Side-chain swaps in a nanobody designed against ribosomal protein bS20

An aspartate in a short loop between two helices marked the site studied on small ribosomal subunit protein bS20 from Chelativorans sp. The binder was a nanobody (VHH). All structures and effects on binding described here were computed predictions, not laboratory measurements.

Target sequence: MANTTSAKKAVRKIARRTAINKTRRSRVRTYVRKVEEAIASGDKGAAEAALKAAQPELMRAATRGVLHKNTAARKVSRLARRVKTLNA

Starting nanobody: EVQLLESGGGEVQPGGSLRLSCAASGFTISTYYMSWYRQAPGKQREWVSTISIRGITIYAESVKGRFTISRDNAKNTLYLQMSSLRAEDTAVYYCAKRDSYYEGGRERYSTYWGQGTLVTVKP

Computed backbone of the complex, before any changes:
């Protein structure tokens, strides 16, 4: 069993890393929600603008390990298809 | 009857500010997606900003950080606060109500337009 000092240090490190990752995931969800709302509006200009902002955020999240690279790529691809087929 | 009446346009110096208003009647603005568009002489109408039913705001890159879309549900009025205005912002600004409906298994959209308000930013 790790000593009390070592265990306390490990707990603080995990808590800090968990908080950072929660913020990073929340940011990704906010950007994706903007794309979804823009698509729901039926406004292709809004949807294109929101997707343009969201793409680098999704790629950044994959780089940081918040999302798997394949998950980020699939999300971008699916959103782009919805934007492309939007009949503005 | 749906009506959208824009006001607040005018002449302003570069770097100046204006607040556009769009008074809506015949519907409740908080239950629809509302947008601002603009059209410069000889150019196509271009999207400026949208506010969603939930109040999420989205901006064209050319106006982001300078323009703010908002609404006052009690007055049933949409706003566009414009600041740091530039010559390229000169255009007729239109308020737009986006309406959607389901037809033949597909979601369709229609748009109601106001008559517009002219914004002129002097060179």
């Amino acid at each position: 069993m790790a000593n009390t000092t070592s265990a306390k240090k490990a707990v603080r490190k995990i808590a800090r890393r968990t908080a950072i990752n929660k913020t990073r995931r929340s940011r990704v969800r906010t950007y994706v929600r903007k794309v979804e709302e823009a698509i729901a509006s039926g406004d292709k200009g809004a949807a294109e603008a929101a997707l343009k902002a969201a793409q680098p955020e999704l790629m950044r999240a994959a780089t940081r390990g918040v999302l798997h690279k394949n998950t980020a790529a699939r999300k971008v691809s699916r959103l782009a298809r919805r934007v492309k087929t939007l009949n503005a | 009857e749906v009506q959208l009446l824009e006001s607040g346009g005018g002449e302003v110096q570069p770097g100046g500010s204006l607040r556009l208003s769009c008074a809506a009647s015949g519907f409740t603005i908080s239950t629809y997606y509302m947008s601002w568009y603009r059209q410069a002489p000889g150019k196509q109408r271009e999207w400026v900003s949208t506010i969603s039913i939930r109040g999420i705001t989205i901006y064209a890159e050319s106006v982001k950080g300078r323009f703010t879309i908002s609404r006052d549900n009690a007055k049933n009025t949409l706003y566009l606060q414009m600041s740091s205005l530039r010559a390229e912002d000169t255009a007729v600004y239109y308020c737009a109500k986006r309406d959607s409906y389901y037809e033949g298994g597909r979601e369709r959209y229609s748009t109601y337009w106001g008559q517009g308000t002219l914004v002129t930013v002097k060179p």

Residues were numbered sequentially along each chain, without an antibody scheme. In the starting model, binder framework residues Tyr37 and Trp47 met the target's loop aspartate, Asp43. CDR2 lay along the target helix from Arg33 to Ala38, while CDR1 and CDR3 covered target Ile39 to Gly42. Each variant was made from, and compared with, the best design so far, called the parent sequence.

Y59V probably left the binder holding the target about as tightly, according to the prediction, and was not kept. Tyrosine and valine at this CDR2 position both only grazed target Ala49, although binder Arg98 gained contact with target Asp43.

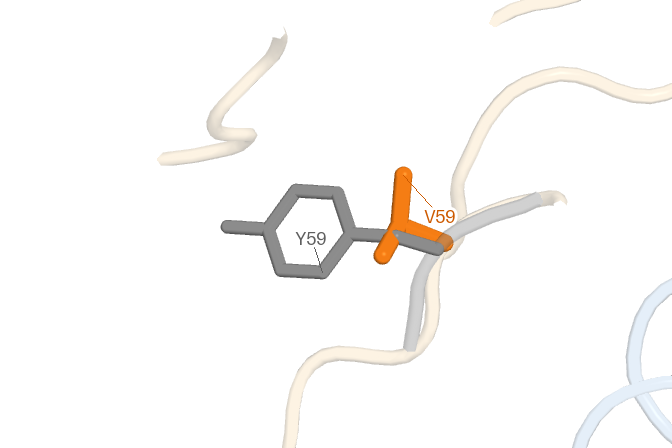
Close-up of Y59V, with the old side chain gray and the new one orange; target residues, blue in close-ups, are too distant to be drawn here. In every panel, a dashed line is a polar contact in that particular model; some don't hold up in repeat predictions, and the text doesn't count them.

S35Y+R54H was predicted to be strongly unfavorable. In the parent sequence, CDR1 Ser35 brushed target Asp43 and CDR2 Arg54 formed a salt bridge with target Glu37. The variant could not be placed reliably on the target. Crowding by tyrosine or loss of the charge pair could have been responsible, but the swaps were not separated.

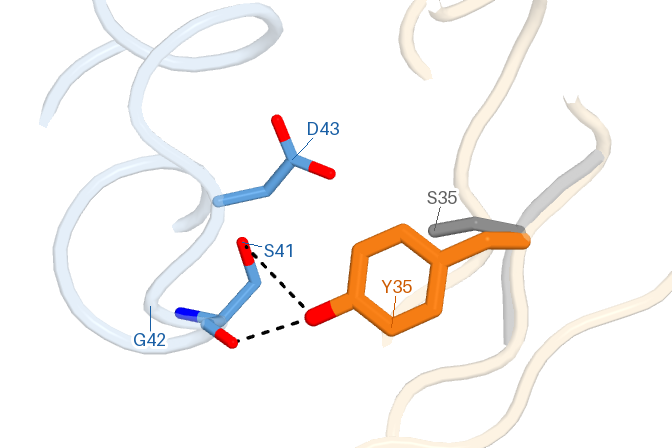
The S35Y swap with target Ser41, Gly42 and Asp43.

The binder with R98L was a far weaker predicted hit than the parent sequence. CDR3 Arg98 had hydrogen-bonded to the backbone of target Ser41 and Gly42, and the variant had no dependable binding position. A leucine side chain cannot donate hydrogen bonds, which suggested that this loop needed a polar partner.

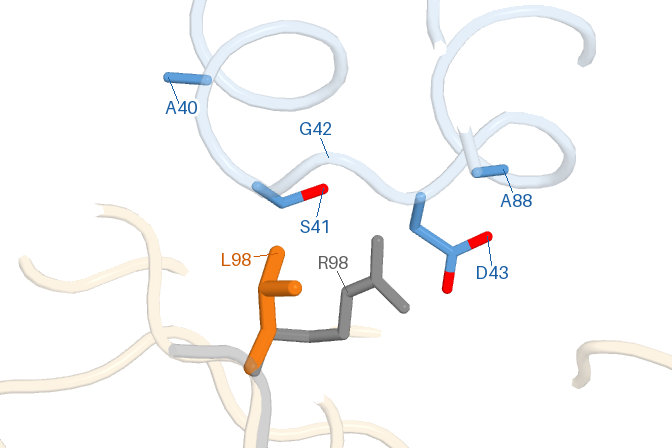
R98L laid onto the earlier design's pose, with target Ala40 to Asp43 and Ala88.

With R108G+Y109L, the modelled binder appeared to bind less tightly. In CDR3, Arg108 had made no lasting contact, whereas Tyr109 had hydrogen-bonded to the backbone of target Ile39 and rested against target Ser41 and Gly42. The variant's placement was uncertain. Losing the tyrosine was a plausible cause, though glycine might also have loosened CDR3.

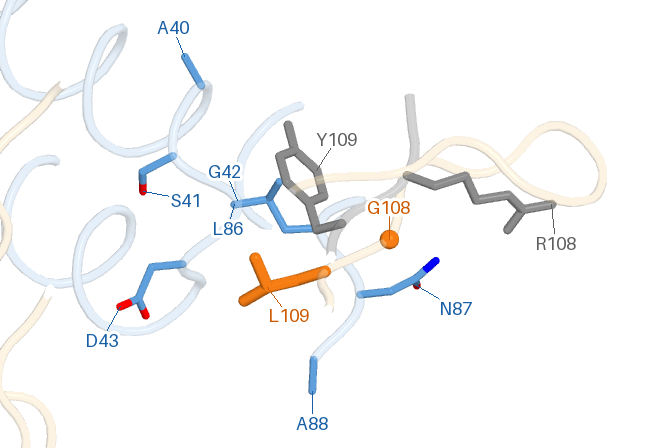
R108G+Y109L with target Ala40 to Asp43 and Leu86 to Ala88.

The computed binding outlook for S100R was likely positive, and this variant became the parent sequence. CDR3 Ser100 had no stable partner, while the longer arginine just reached target Ala40. Nearby, binder Arg98 shifted its packing from target Gly42 to Asp43. These small changes did not clearly explain the gain.

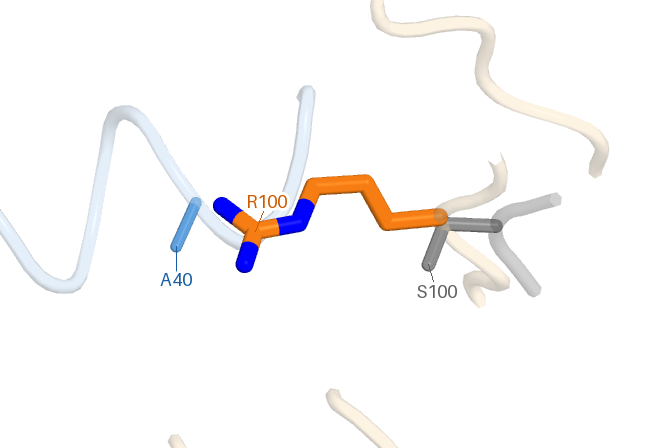
S100R with target Ala40.

I58F probably made binding much tighter, as modelled, and was carried forward. CDR2 Ile58 had touched target Ala38 and Ala46; phenylalanine kept these contacts and added target Lys34 and Ala50. Alanines leave a shallow nonpolar surface, and the broad ring presumably covered it better, spanning both helices. Elsewhere, binder Arg98 and Tyr109 gained packing around the target loop, while binder Trp47 and Ile56 lost target Ala49 and Arg33, respectively.

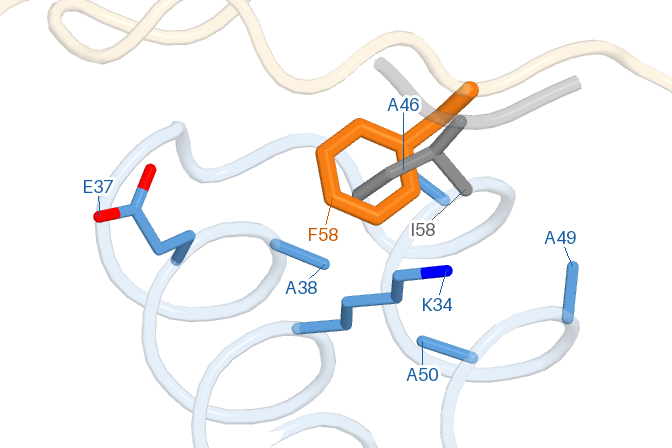
I58F with target Lys34, Glu37, Ala38, Ala46, Ala49 and Ala50.

T50N was unfavorable for predicted binding. CDR2 Thr50 had hydrogen-bonded to target Asp43. Asparagine kept that bond and added one to target Ser41, but binder Arg98 lost its bond to the backbone of the same serine. The larger side chain may have disturbed an existing polar network.

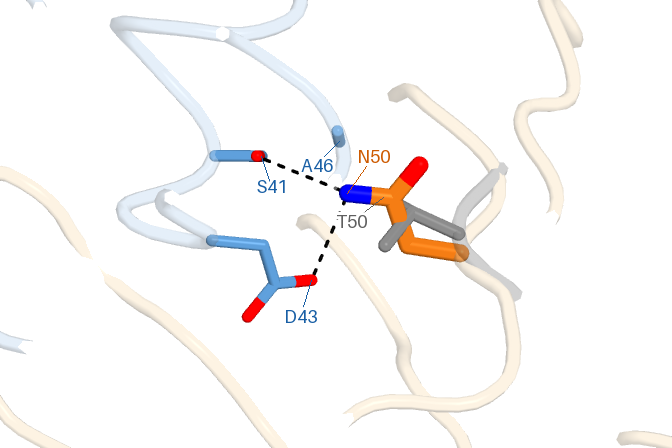
T50N with target Ser41, Asp43 and Ala46.

The S52R variant was computed to be a much weaker hit than the parent sequence. CDR2 Ser52 had sat against target Glu37 and hydrogen-bonded to it, and no trustworthy complex emerged with arginine. Although arginine can pair with glutamate, it was probably too long for a position already so close to the helix.

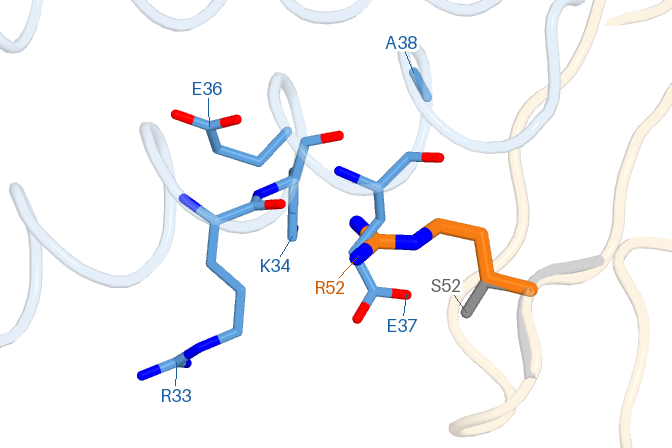
S52R laid onto the earlier design's pose, with target Arg33, Lys34, Glu36, Glu37 and Ala38.

With R100L+E107W, binding appeared far weaker in the prediction. In CDR3, Leu100 kept the contact with target Ala40 and removed a positive charge near target Arg82. However, binder Glu107 had formed a salt bridge with that arginine, and tryptophan found no steady partner. Binder Arg98 lost its backbone bond to target Ser41, and binder Tyr109 switched its bond from target Ile39 to Asn87. The lost charge pair may have let CDR3 slip, but neither swap was tested alone.

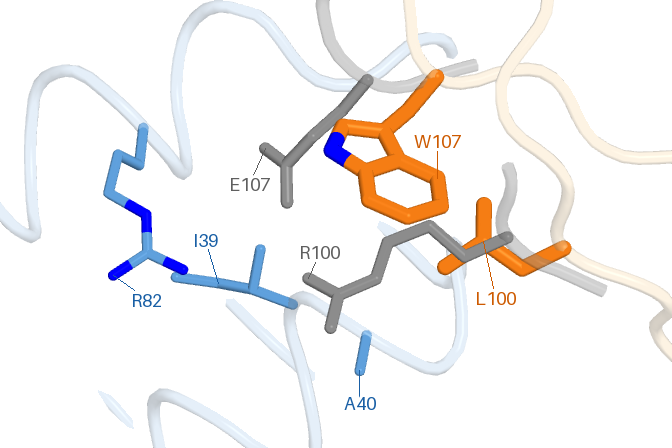
R100L+E107W with target Ile39, Ala40 and Arg82.

For R98D, the predicted binding outlook was strongly negative. In the parent sequence, binder Arg98 bonded to the backbone of target Ser41 and Gly42 and formed a salt bridge with target Asp43. The variant did not settle convincingly on the target. Like leucine, aspartate lacked arginine's reach and donor groups, and its charge may also have repelled target Asp43.

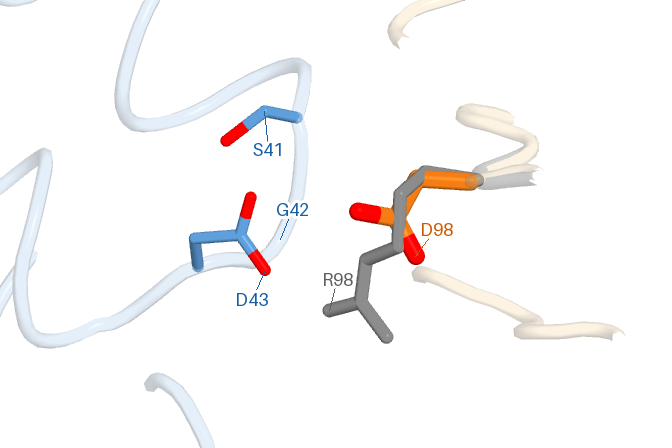
R98D laid onto the earlier design's pose, with target Ser41, Gly42 and Asp43.

I56V+T111I was expected to leave the binder holding the target more tightly, and both swaps entered the parent sequence. In CDR2, the shorter Val56 kept target Lys34 but gave up target Glu37. Binder Ser52 lost its hydrogen bond to that glutamate, and binder Arg54 moved its packing to target Arg33. CDR3 position 111 had no persistent target contact before or after, so the contacts offered no clear reason for the gain.

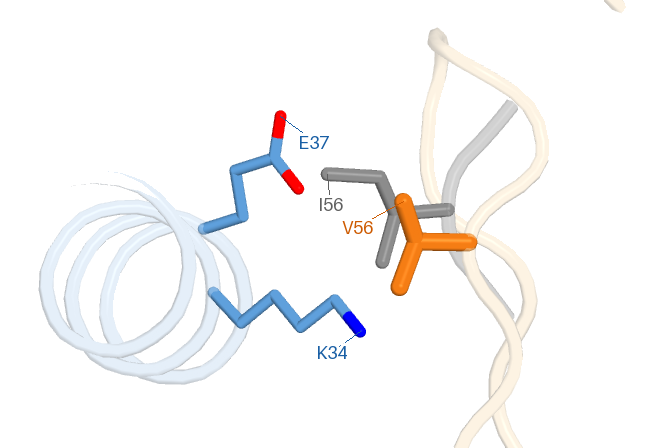
The I56V swap with target Lys34 and Glu37.

Y33K was computed to be highly unfavorable. CDR1 Tyr33 had lain across target Glu37, Ala40 and Ser41, and the lysine variant could not be positioned with confidence. A narrow, flexible side chain may have been a poor substitute for a flat group against this helix end.

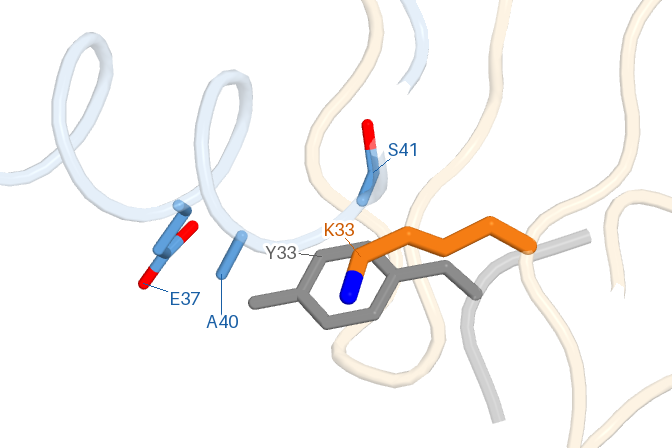
Y33K with target Glu37, Ala40 and Ser41.

The binder with Y33R was a predicted hit comparable to the parent sequence, which stayed unchanged. Arginine retained contact with target Ala40 and Ser41 but not Glu37, which regained its hydrogen bond from binder Ser52. Positive charge alone therefore did not explain the lysine result. Arginine's planar guanidinium group possibly stood in for the ring.

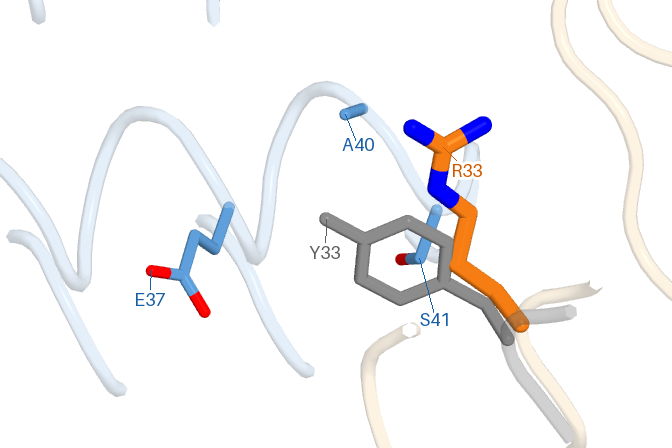
Y33R with target Glu37, Ala40 and Ser41.

With Y33R+T50Y, the binder appeared to hold the target less tightly in the model. Binder Tyr50 lay against target Ala38, Ser41 and Ala46 but lacked threonine's hydrogen bond to target Asp43. The binder's new Arg33 took over the salt bridge to target Glu37 from binder Arg54, and binder Phe58 traded target Ala38 for Ala49. A salt bridge also formed between binder Glu61 and target Lys52. Because Y33R alone was neutral, the bulky tyrosine was the likelier cause, at least in this pairing.

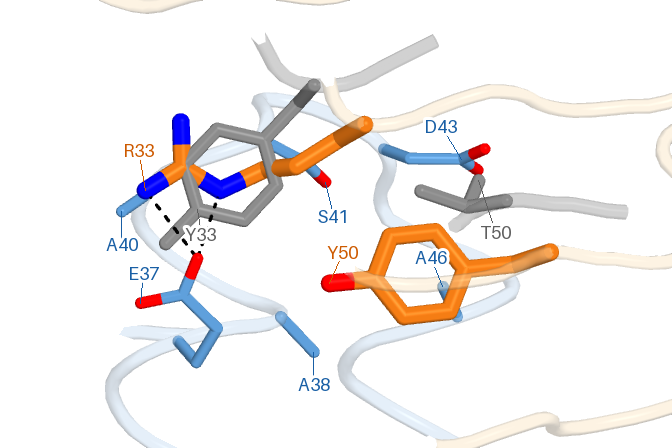
Y33R+T50Y with target Glu37, Ala38, Ala40, Ser41, Asp43 and Ala46.

The modelled binding outlook for V56I+F58I was likely negative. Both CDR2 positions reverted to their starting residues. Binder Ile56 and Ser52 recovered their contacts with target Glu37, but binder Ile58 fell short of target Ala50. Reduced coverage of the alanine surface would fit the earlier gain from I58F.

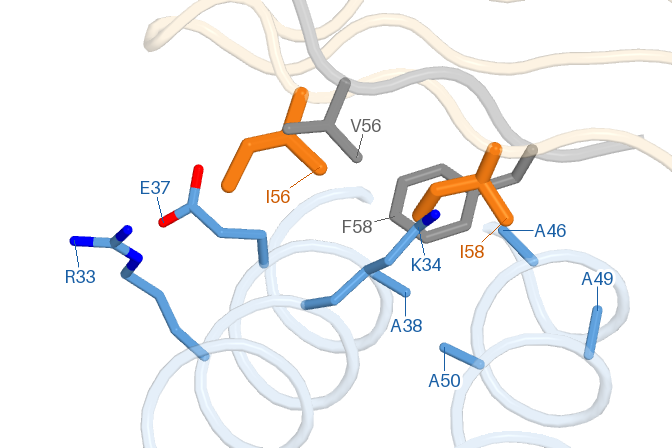
V56I+F58I with target Arg33, Lys34, Glu37, Ala38, Ala46, Ala49 and Ala50.

Y59I probably left predicted binding about as tight as before, and was not adopted. Like tyrosine, isoleucine at this CDR2 position only skimmed target Ala49, and no other contacts changed.

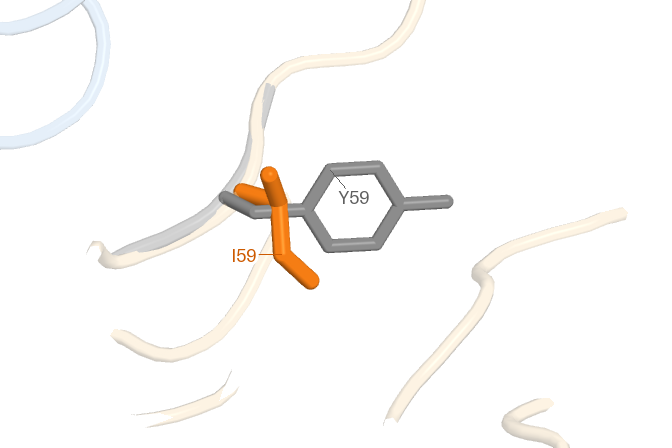
Y59I, with no target residue near enough to be drawn.

V56I alone had no appreciable computed effect, so valine stayed. Binder Val56 had rested on target Lys34; isoleucine lightly touched target Lys34 and Glu37, and binder Ser52 again bonded to the glutamate. This result pointed to F58I as the cause of the loss in V56I+F58I. It also suggested that T111I had contributed to the gain from I56V+T111I, by a route the contacts did not reveal.

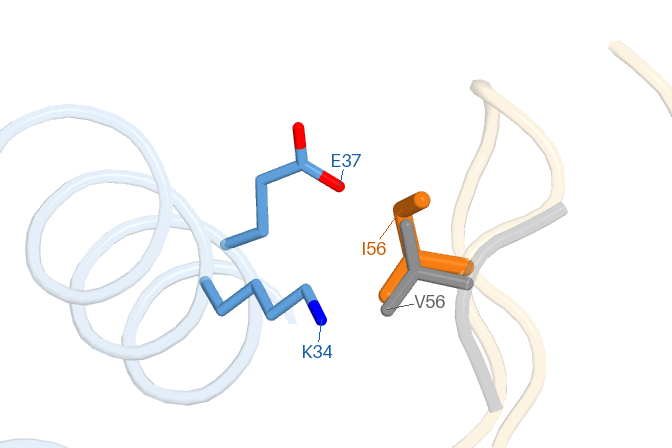
V56I with target Lys34 and Glu37.

The Y33H variant was modelled as a hit on a par with the parent sequence and was not retained. Histidine in CDR1 kept target Ala40 and Ser41 and lost Glu37, which gained contacts with binder Ser52 and Arg54. This resembled the arginine result and supported an inferred preference for a flat group.

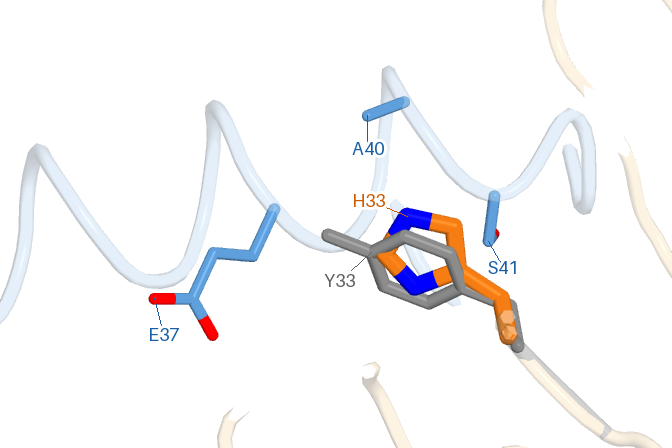
Y33H with target Glu37, Ala40 and Ser41.

With Y59W, the binder was predicted to bind about as tightly, and the parent sequence stood. Even tryptophan made only glancing contact with target Ala49, as tyrosine had, consistent with a position at the edge of the interface.

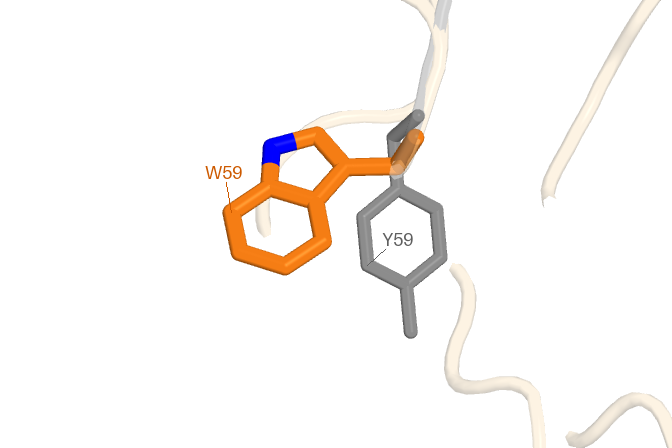
Y59W, with no target residue near enough to be drawn.

The best design overall carried I56V+F58I+S100R+T111I. Its predicted binding was far better than that of the starting nanobody, and its interface was modelled with confidence.

Final nanobody: EVQLLESGGGEVQPGGSLRLSCAASGFTISTYYMSWYRQAPGKQREWVSTISIRGVTFYAESVKGRFTISRDNAKNTLYLQMSSLRAEDTAVYYCAKRDRYYEGGRERYSIYWGQGTLVTVKP

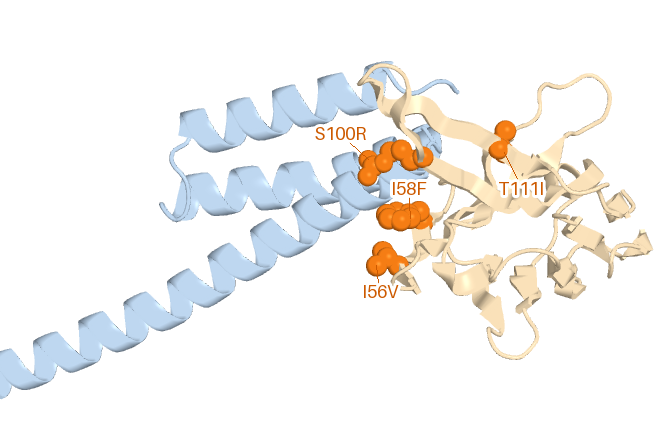
The whole final complex, with the target pale blue, the binder pale orange and the side chains that differ from the start as orange spheres.

Taken together, the predictions favored polar partners for the target loop and broad nonpolar cover for the helices beside it. Binder Ser35, Tyr37 and Thr50 hydrogen-bonded to target Asp43, with binder Trp47 alongside. Binder Arg98 paired with that aspartate and held the neighboring backbone, while binder Tyr109 bonded to the backbone of target Ile39 and binder Arg54 paired with target Glu37. The clearest gain came from an aromatic ring at binder position 58, over target Ala38, Ala46 and Ala50.

Elsewhere on the binder, the predictions favored a planar group at position 33, small hydroxyl side chains at 50 and 52, arginine at 100 and, by inference, isoleucine at 111. Position 56 accepted valine or isoleucine, and 59 tolerated every swap tried. They argued against replacing Arg98, enlarging 50 or 52, or placing lysine at 33. On the weaker evidence of paired swaps, they also disfavored bulk at 35 and the loss of binder Arg54, Glu107 or Tyr109.